Student: What is the target, and where does the binder sit?

Tutor: It is a bacterial phage-related protein, possibly just one domain. The site is a largely hydrophobic face of strands, bordered by loops and helices. Structures and outcomes here are all computed predictions, not assay measurements.

Student: The target sequence is MSDKPIQWIGTSKEDLKNFPEDAKYKIGGQLRLIQQGKQPIDFKPMPVIGKGAEEIRIETGDSYRVFYVARFPESVYILHAFEKKPQKRILS

The starting design, a 64-residue minibinder with two helices, is QEEEGEEDEENRMSKENRLEVKGHLLIALEDLSIRRKNGTMSASVADELMLIVSRIIILVMVNY

In silico complex, binder last:
Amino acid sequence: MSDKPIQWIGTSKEDLKNFPEDAKYKIGGQLRLIQQGKQPIDFKPMPVIGKGAEEIRIETGDSYRVFYVARFPESVYILHAFEKKPQKRILS
Amino acid sequence: QEEEGEEDEENRMSKENRLEVKGHLLIALEDLSIRRKNGTMSASVADELMLIVSRIIILVMVNY
């Protein structure tokens, strides 16, 4: 029984490959669930950007986000994967 | 100026980070447009995904 294939849009595959190994491991586990038609453990529906658009949230010390759409029967579409970098650190 | 914000990961994205992410999302729009034009993705799927990506750009630039 095969899982749904992933379609990597834009730079998403290369961006994910450059994440630290612990982040890639956690994201990979979530993507396998999505490919099997299951809900990932820590995701956020994002209806403001469109039906079926969702965000995987991964925290490993740094924050990572993956936007994806999985409602299509033929594929899971990975739209963008990135590290969320905060605006400012506390100094002095 | 004394900093009141100490919550780095809950704070909004830095301007540089937003611009970087926007750049990659624009590449995603171009990729979808190419897939639509060359027939490797159905027009309806490509159109839906392009709309979603466009709204993510707005979300990232305004809210993240």
């Amino acid at each position: 029984m095969s899982d749904k294939p992933i379609q990597w849009i834009g730079t998403s595959k290369e961006d994910l490959k450059n994440f630290p190994e612990d982040a890639k491991y956690k994201i990979g586990g979530q993507l396998r669930l999505i490919q099997q038609g299951k809900q990932p453990i820590d995701f956020k529906p994002m209806p403001v950007i469109g039906k079926g658009a969702e965000e995987i949230r991964i925290e490993t010390g740094d924050s990572y986000r993956v936007f994806y759409v999985a409602r299509f029967p033929e594929s899971v579409y990975i739209l963008h994967a990135f590290e969320k970098k905060p605006q400012k650190r506390i100094l002095s | 100026q004394e900093e009141e914000g100490e919550e780095d990961e809950e704070n909004r994205m830095s301007k540089e980070n937003r611009l970087e992410v926007k750049g990659h999302l624009l590449i995603a729009l171009e990729d979808l447009s190419i897939r639509r034009k060359n027939g490797t993705m159905s027009a309806s799927v490509a159109d839906e995904l392009m709309l979603i990506v466009s709204r993510i750009i707005i979300l990232v630039m305004v809210n993240y």

Mutations are in the binder, and each mutant is compared with the reference, the best design so far. What does Arg35Met+Arg55Lys do?

Tutor: The predicted likelihood of binding stays about the same, so neither is kept. In the first helix, Met35 loses arginine's hydrogen bond to the target's Trp8 backbone and only grazes its Ile9. In the second, Lys55 rests against the target's Ile49 as arginine does, with the same charge.

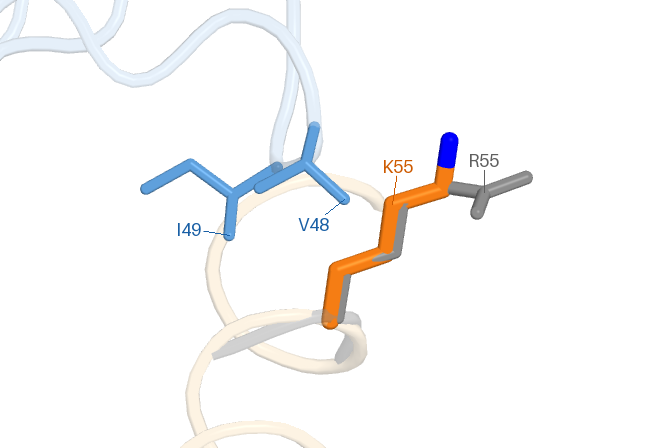
Arg55Lys near the target's Val48 and Ile49, with the old side chain gray, the new one orange and target residues blue. These views use one predicted model apiece and draw its polar contacts as dashes; the text follows the consensus of the predictions, so the two can differ.

Student: What about Val21Asn?

Tutor: This mutant is more likely to bind, by the model, and becomes the reference. Val21, in the first helix, touches the target's Phe82. Asparagine keeps that contact and also meets the target's His80, hydrogen bonding to it. An amide probably suits this polar ring better than valine's methyl groups.

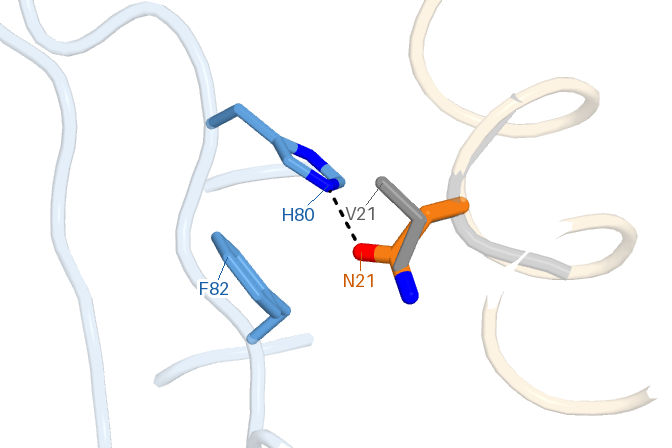
Val21Asn beside the target's His80 and Phe82.

Student: And Ile56Leu?

Tutor: The model rates it more likely to bind, so it joins Asn21 in the reference. Both isomers contact the target's Ile49 and Phe67 from the second helix, but the binder's Leu59 now reaches Ile49 too. Leucine branches farther from the backbone and favors helices, which may improve the fit.

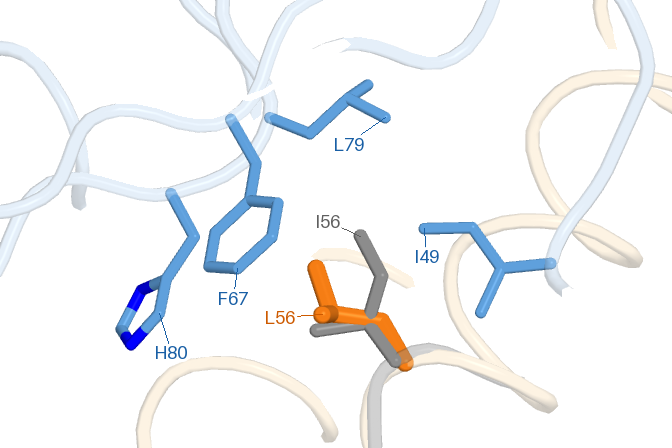
Ile56Leu among the target's Ile49, Phe67, Leu79 and His80.

Student: How does Leu59Tyr fare?

Tutor: It is less likely to bind, by the model, and is dropped. Tyrosine keeps the second helix's contact with the target's Ile49 and adds Met46. However, the binder's Met13 leaves the target's Phe82, and its Ser14 and Asn17 lose hydrogen bonds to the backbones of the target's Lys85 and Glu83, respectively. The bulky ring may shift the binder, loosening this distant loop region.

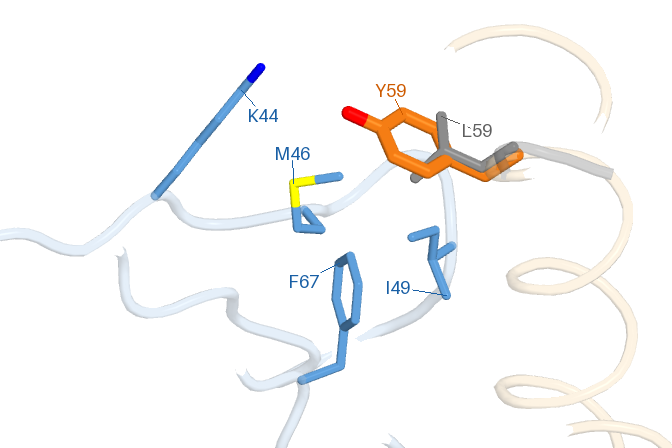
Leu59Tyr near the target's Met46, Ile49 and Phe67.

Student: What happens with Glu20Asp?

Tutor: Binding is predicted to be less likely, so Glu20 stays. This first-helix residue forms a salt bridge with the target's Lys85 in the starting design, but only brushes it in the reference. The shorter aspartate has no lasting contact, perhaps for lack of reach. The binder's Ile27 gains the target's Gly10, but the same loop-region contacts disappear.

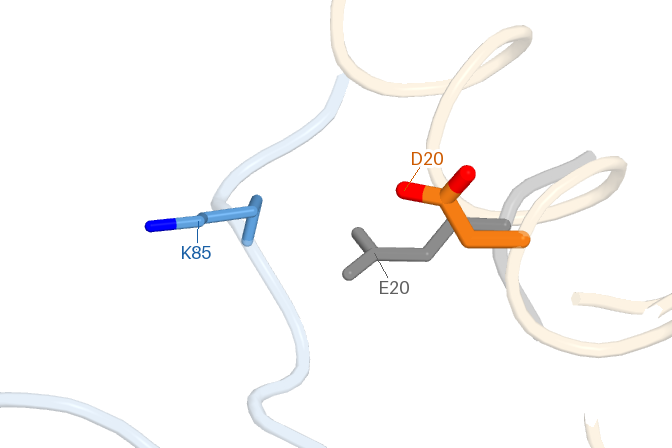
Glu20Asp near the target's Lys85.

Student: And Asn38Ser+Leu59Tyr?

Tutor: The pair is less likely to bind, by the model, and is discarded. Position 38, in the first helix, makes no persistent contact either way. Tyr59 touches the target's Met46, Ile49 and Phe67, yet the loop-region contacts are lost, as with tyrosine alone.

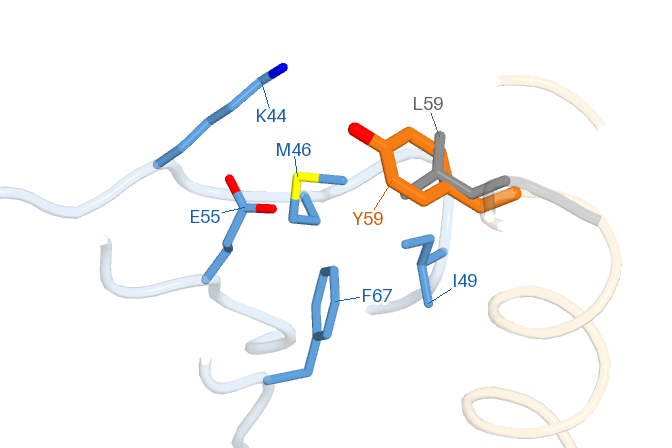
Leu59Tyr, in the mutant with Asn38Ser, near the target's Met46, Ile49 and Phe67.

Student: What about Ser42Pro+Leu59Tyr?

Tutor: The model finds this less likely to bind, and the reference stands. Neither residue at 42, between the helices, holds onto the target. Tyr59 meets the target's Met46 and Ile49, and the binder's Ile27 gains Gly10, but the loop region loosens again. Tyrosine is the common factor and the likely cause.

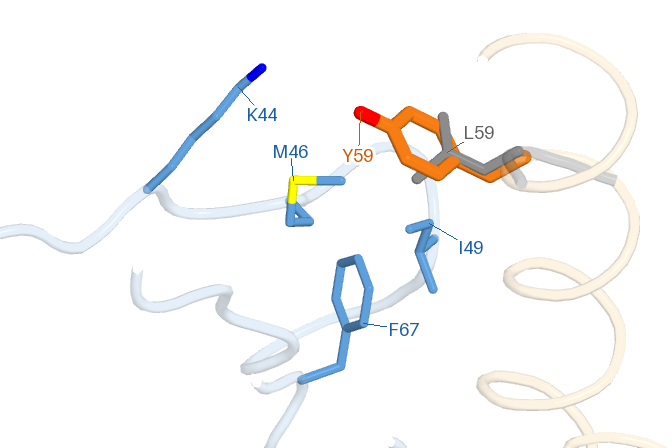
Leu59Tyr, in the mutant with Ser42Pro, near the target's Met46, Ile49 and Phe67.

Student: And Asn38Ser alone?

Tutor: It is about as likely to bind, by the model, and is not kept. Neither small polar residue engages the target, which further implicates Tyr59 in their combined mutant.

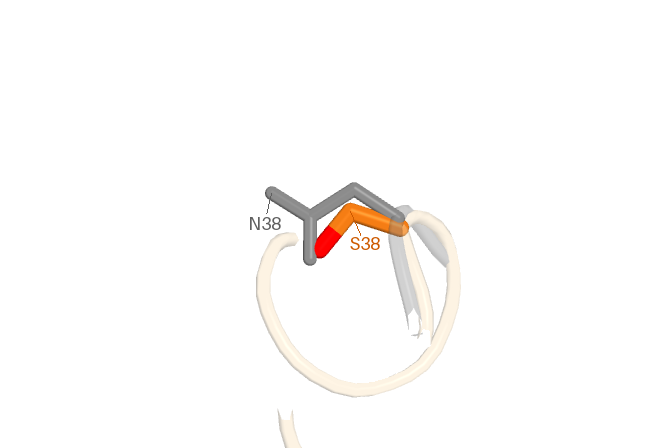
Asn38Ser, with no target residue close enough to draw.

Student: What does His24Lys do?

Tutor: The prediction hardly moves, so histidine stays. From the first helix, it hydrogen bonds to the target's Asp15 and lies against His80. Lysine touches both, forming a salt bridge with Asp15, while the binder's Tyr64 adds contacts with the target's Glu55 and Arg65. Either polar partner seems to satisfy the aspartate.

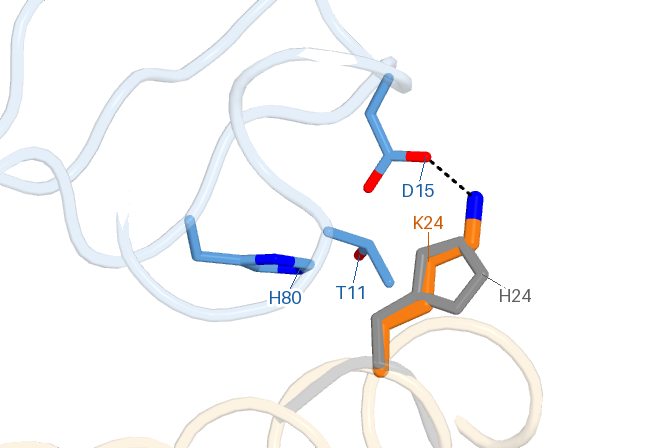
His24Lys near the target's Thr11, Asp15 and His80.

Student: How about Glu2Trp+Arg55Trp?

Tutor: This mutant is predicted to be less likely to bind and is set aside. Position 2, in the N-terminal loop, has no stable contact before or after. Trp55 still touches the target's Ile49, and the binder's Ile27 gains Gly10, but the loop-region contacts of Met13, Ser14 and Asn17 go. Neither tryptophan can be blamed individually.

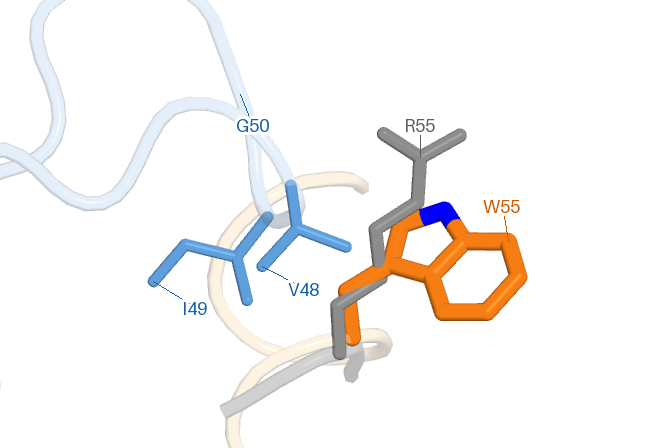
Arg55Trp near the target's Val48, Ile49 and Gly50.

Student: And Met41Leu?

Tutor: Binding is about equally likely, by the model, so Met41 remains. Both hydrophobic side chains lean on the target's Tyr77 from between the helices. The binder's Met13 loses the target's Phe82, and Ser14 its backbone bond to Lys85, so those losses alone need not spell a worse prediction.

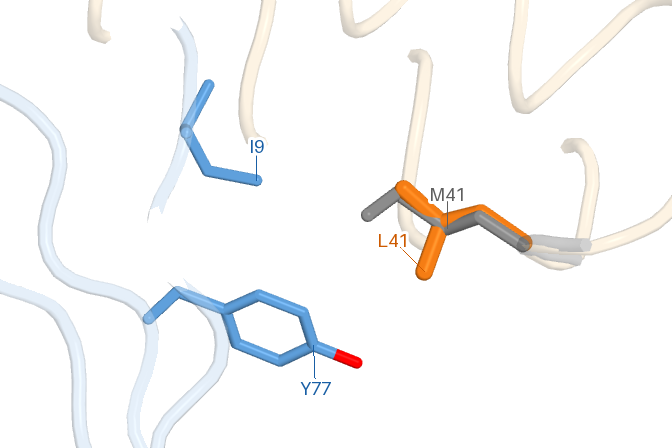
Met41Leu beside the target's Ile9 and Tyr77.

Student: What comes of Glu2Asp?

Tutor: The model sees no real difference, and the reference stays. Glutamate has no regular partner, while aspartate keeps the charge and merely skims the target's Leu91.

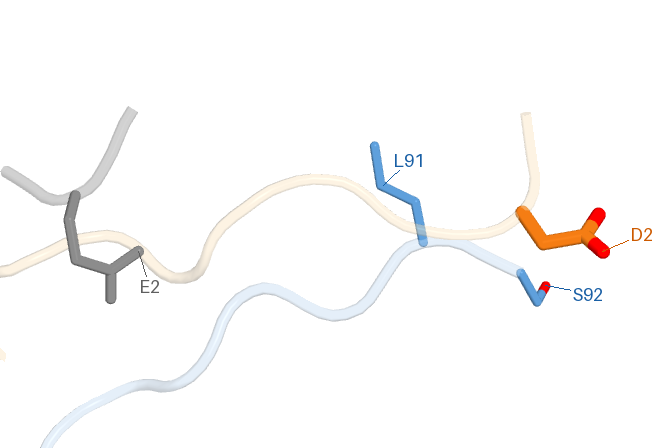
Glu2Asp near the target's Leu91 and Ser92, with the old binder overlaid on the new pose.

Student: What about Asp8Pro+Tyr64Met?

Tutor: This mutant is more likely to bind, by the model, and both mutations enter the reference. Position 8, in the N-terminal loop, makes no sustained contact either way. At the C-terminus, Met64 gives up tyrosine's hydrogen bond to the target's Glu55 but keeps contact with Phe67, Phe82 and Lys84. Flexible methionine may fit better, or proline may stiffen the loop; their effects cannot be separated.

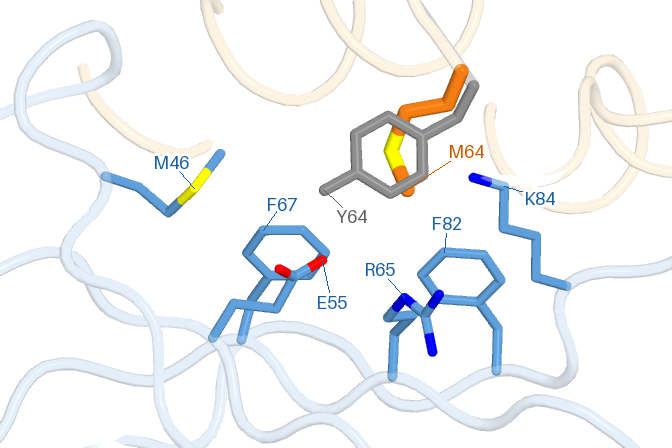
Tyr64Met among the target's Glu55, Phe67, Phe82 and Lys84.

Student: And Leu49Phe?

Tutor: Its predicted chance of binding is much the same, so leucine stays. The binder's Leu49, in the second helix, contacts the target's Val69 and Tyr77, and phenylalanine adds Phe72 and Leu79. Meanwhile the binder's Val45, Glu48 and Leu59 lose the target's Tyr77, Phe72 and Ile49, respectively. The gains and losses may cancel.

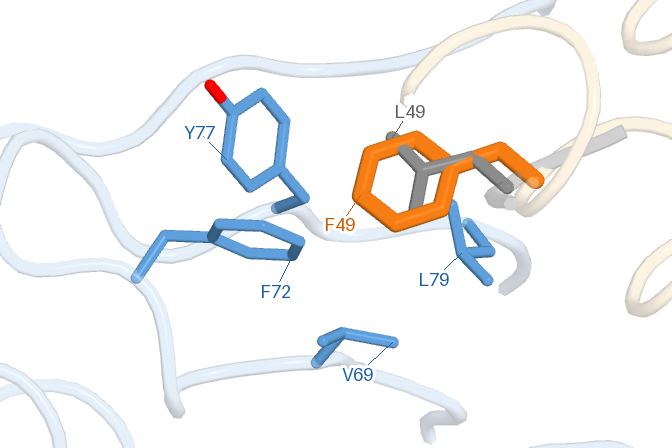
Leu49Phe among the target's Val69, Phe72, Tyr77 and Leu79.

Student: How does Arg55Ile fare?

Tutor: It is far less likely to bind, by the model, and is dropped. Isoleucine still touches the target's Ile49, but the binder's Ile52, Leu59 and Met64 lose the target's Gly50, Phe67 and Phe82, respectively. Given the lysine and tryptophan mutants, a long, flexible, positive side chain may suit this position, though the contacts do not fully explain so large a drop.

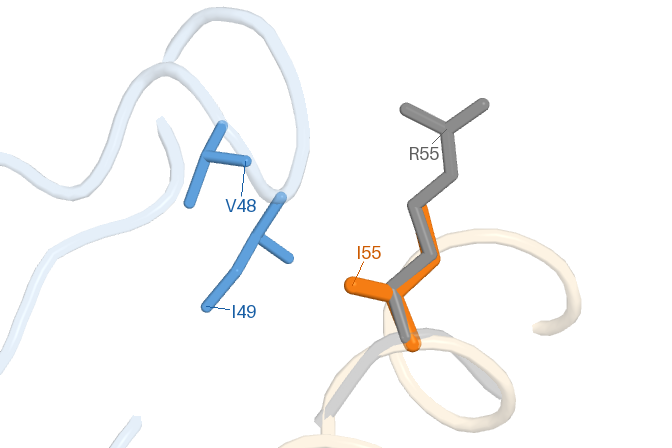
Arg55Ile beside the target's Val48 and Ile49.

Student: And Glu6Ile?

Tutor: The modelled likelihood of binding is essentially unchanged, so it is not adopted. In the N-terminal loop, glutamate touches the target's Gln87, whereas isoleucine finds no steady partner. The binder's Met64 also loses the target's Lys84. Both contacts appear dispensable.

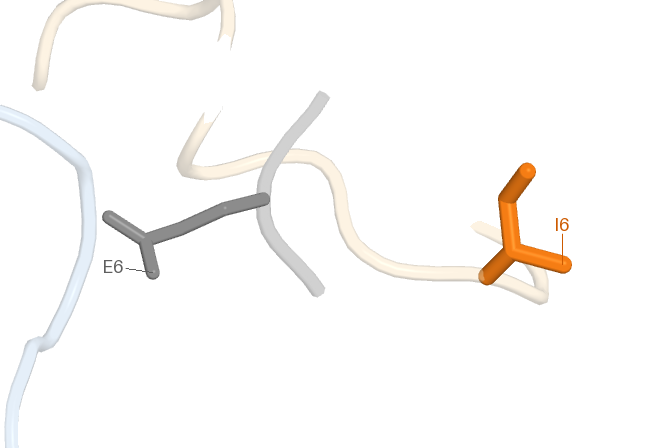
Glu6Ile, with the old binder overlaid on the new pose and no target residue close enough to draw.

Student: Which design is best overall?

Tutor: The one carrying Asp8Pro+Val21Asn+Ile56Leu+Tyr64Met. By the model, it is far more likely to bind than the start, and its interface is confidently predicted. Its sequence is QEEEGEEPEENRMSKENRLENKGHLLIALEDLSIRRKNGTMSASVADELMLIVSRLIILVMVNM

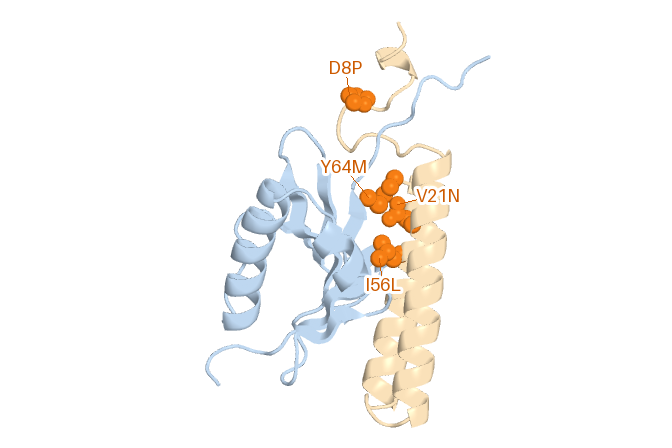
The final complex, with the target pale blue, the binder pale orange and side chains that differ from the start as orange spheres.

Student: So what does this target want from a binder?

Tutor: The predictions favor a hydrophobic second helix of moderate bulk, with the binder's Leu49, Ile52, Leu56 and Leu59 covering the target's Ile49, Phe67, Val69, Tyr77 and Leu79. Methionine or leucine at 41 serves the target's Tyr77, and Met64, favored together with Pro8, lies against its Phe67 and Phe82.

From the first helix, they favor polar partners: asparagine at 21 for the target's His80, and histidine or lysine at 24 for its Asp15. The binder's Arg12, Ser14 and Asn17 hydrogen bond to the target's backbone between Glu83 and Gln87, though these positions are not varied.

They favor keeping a long, positive side chain at 55, and avoiding isoleucine and possibly tryptophan there, tyrosine at 59 and aspartate at 20. Extra local contacts help little when others loosen elsewhere.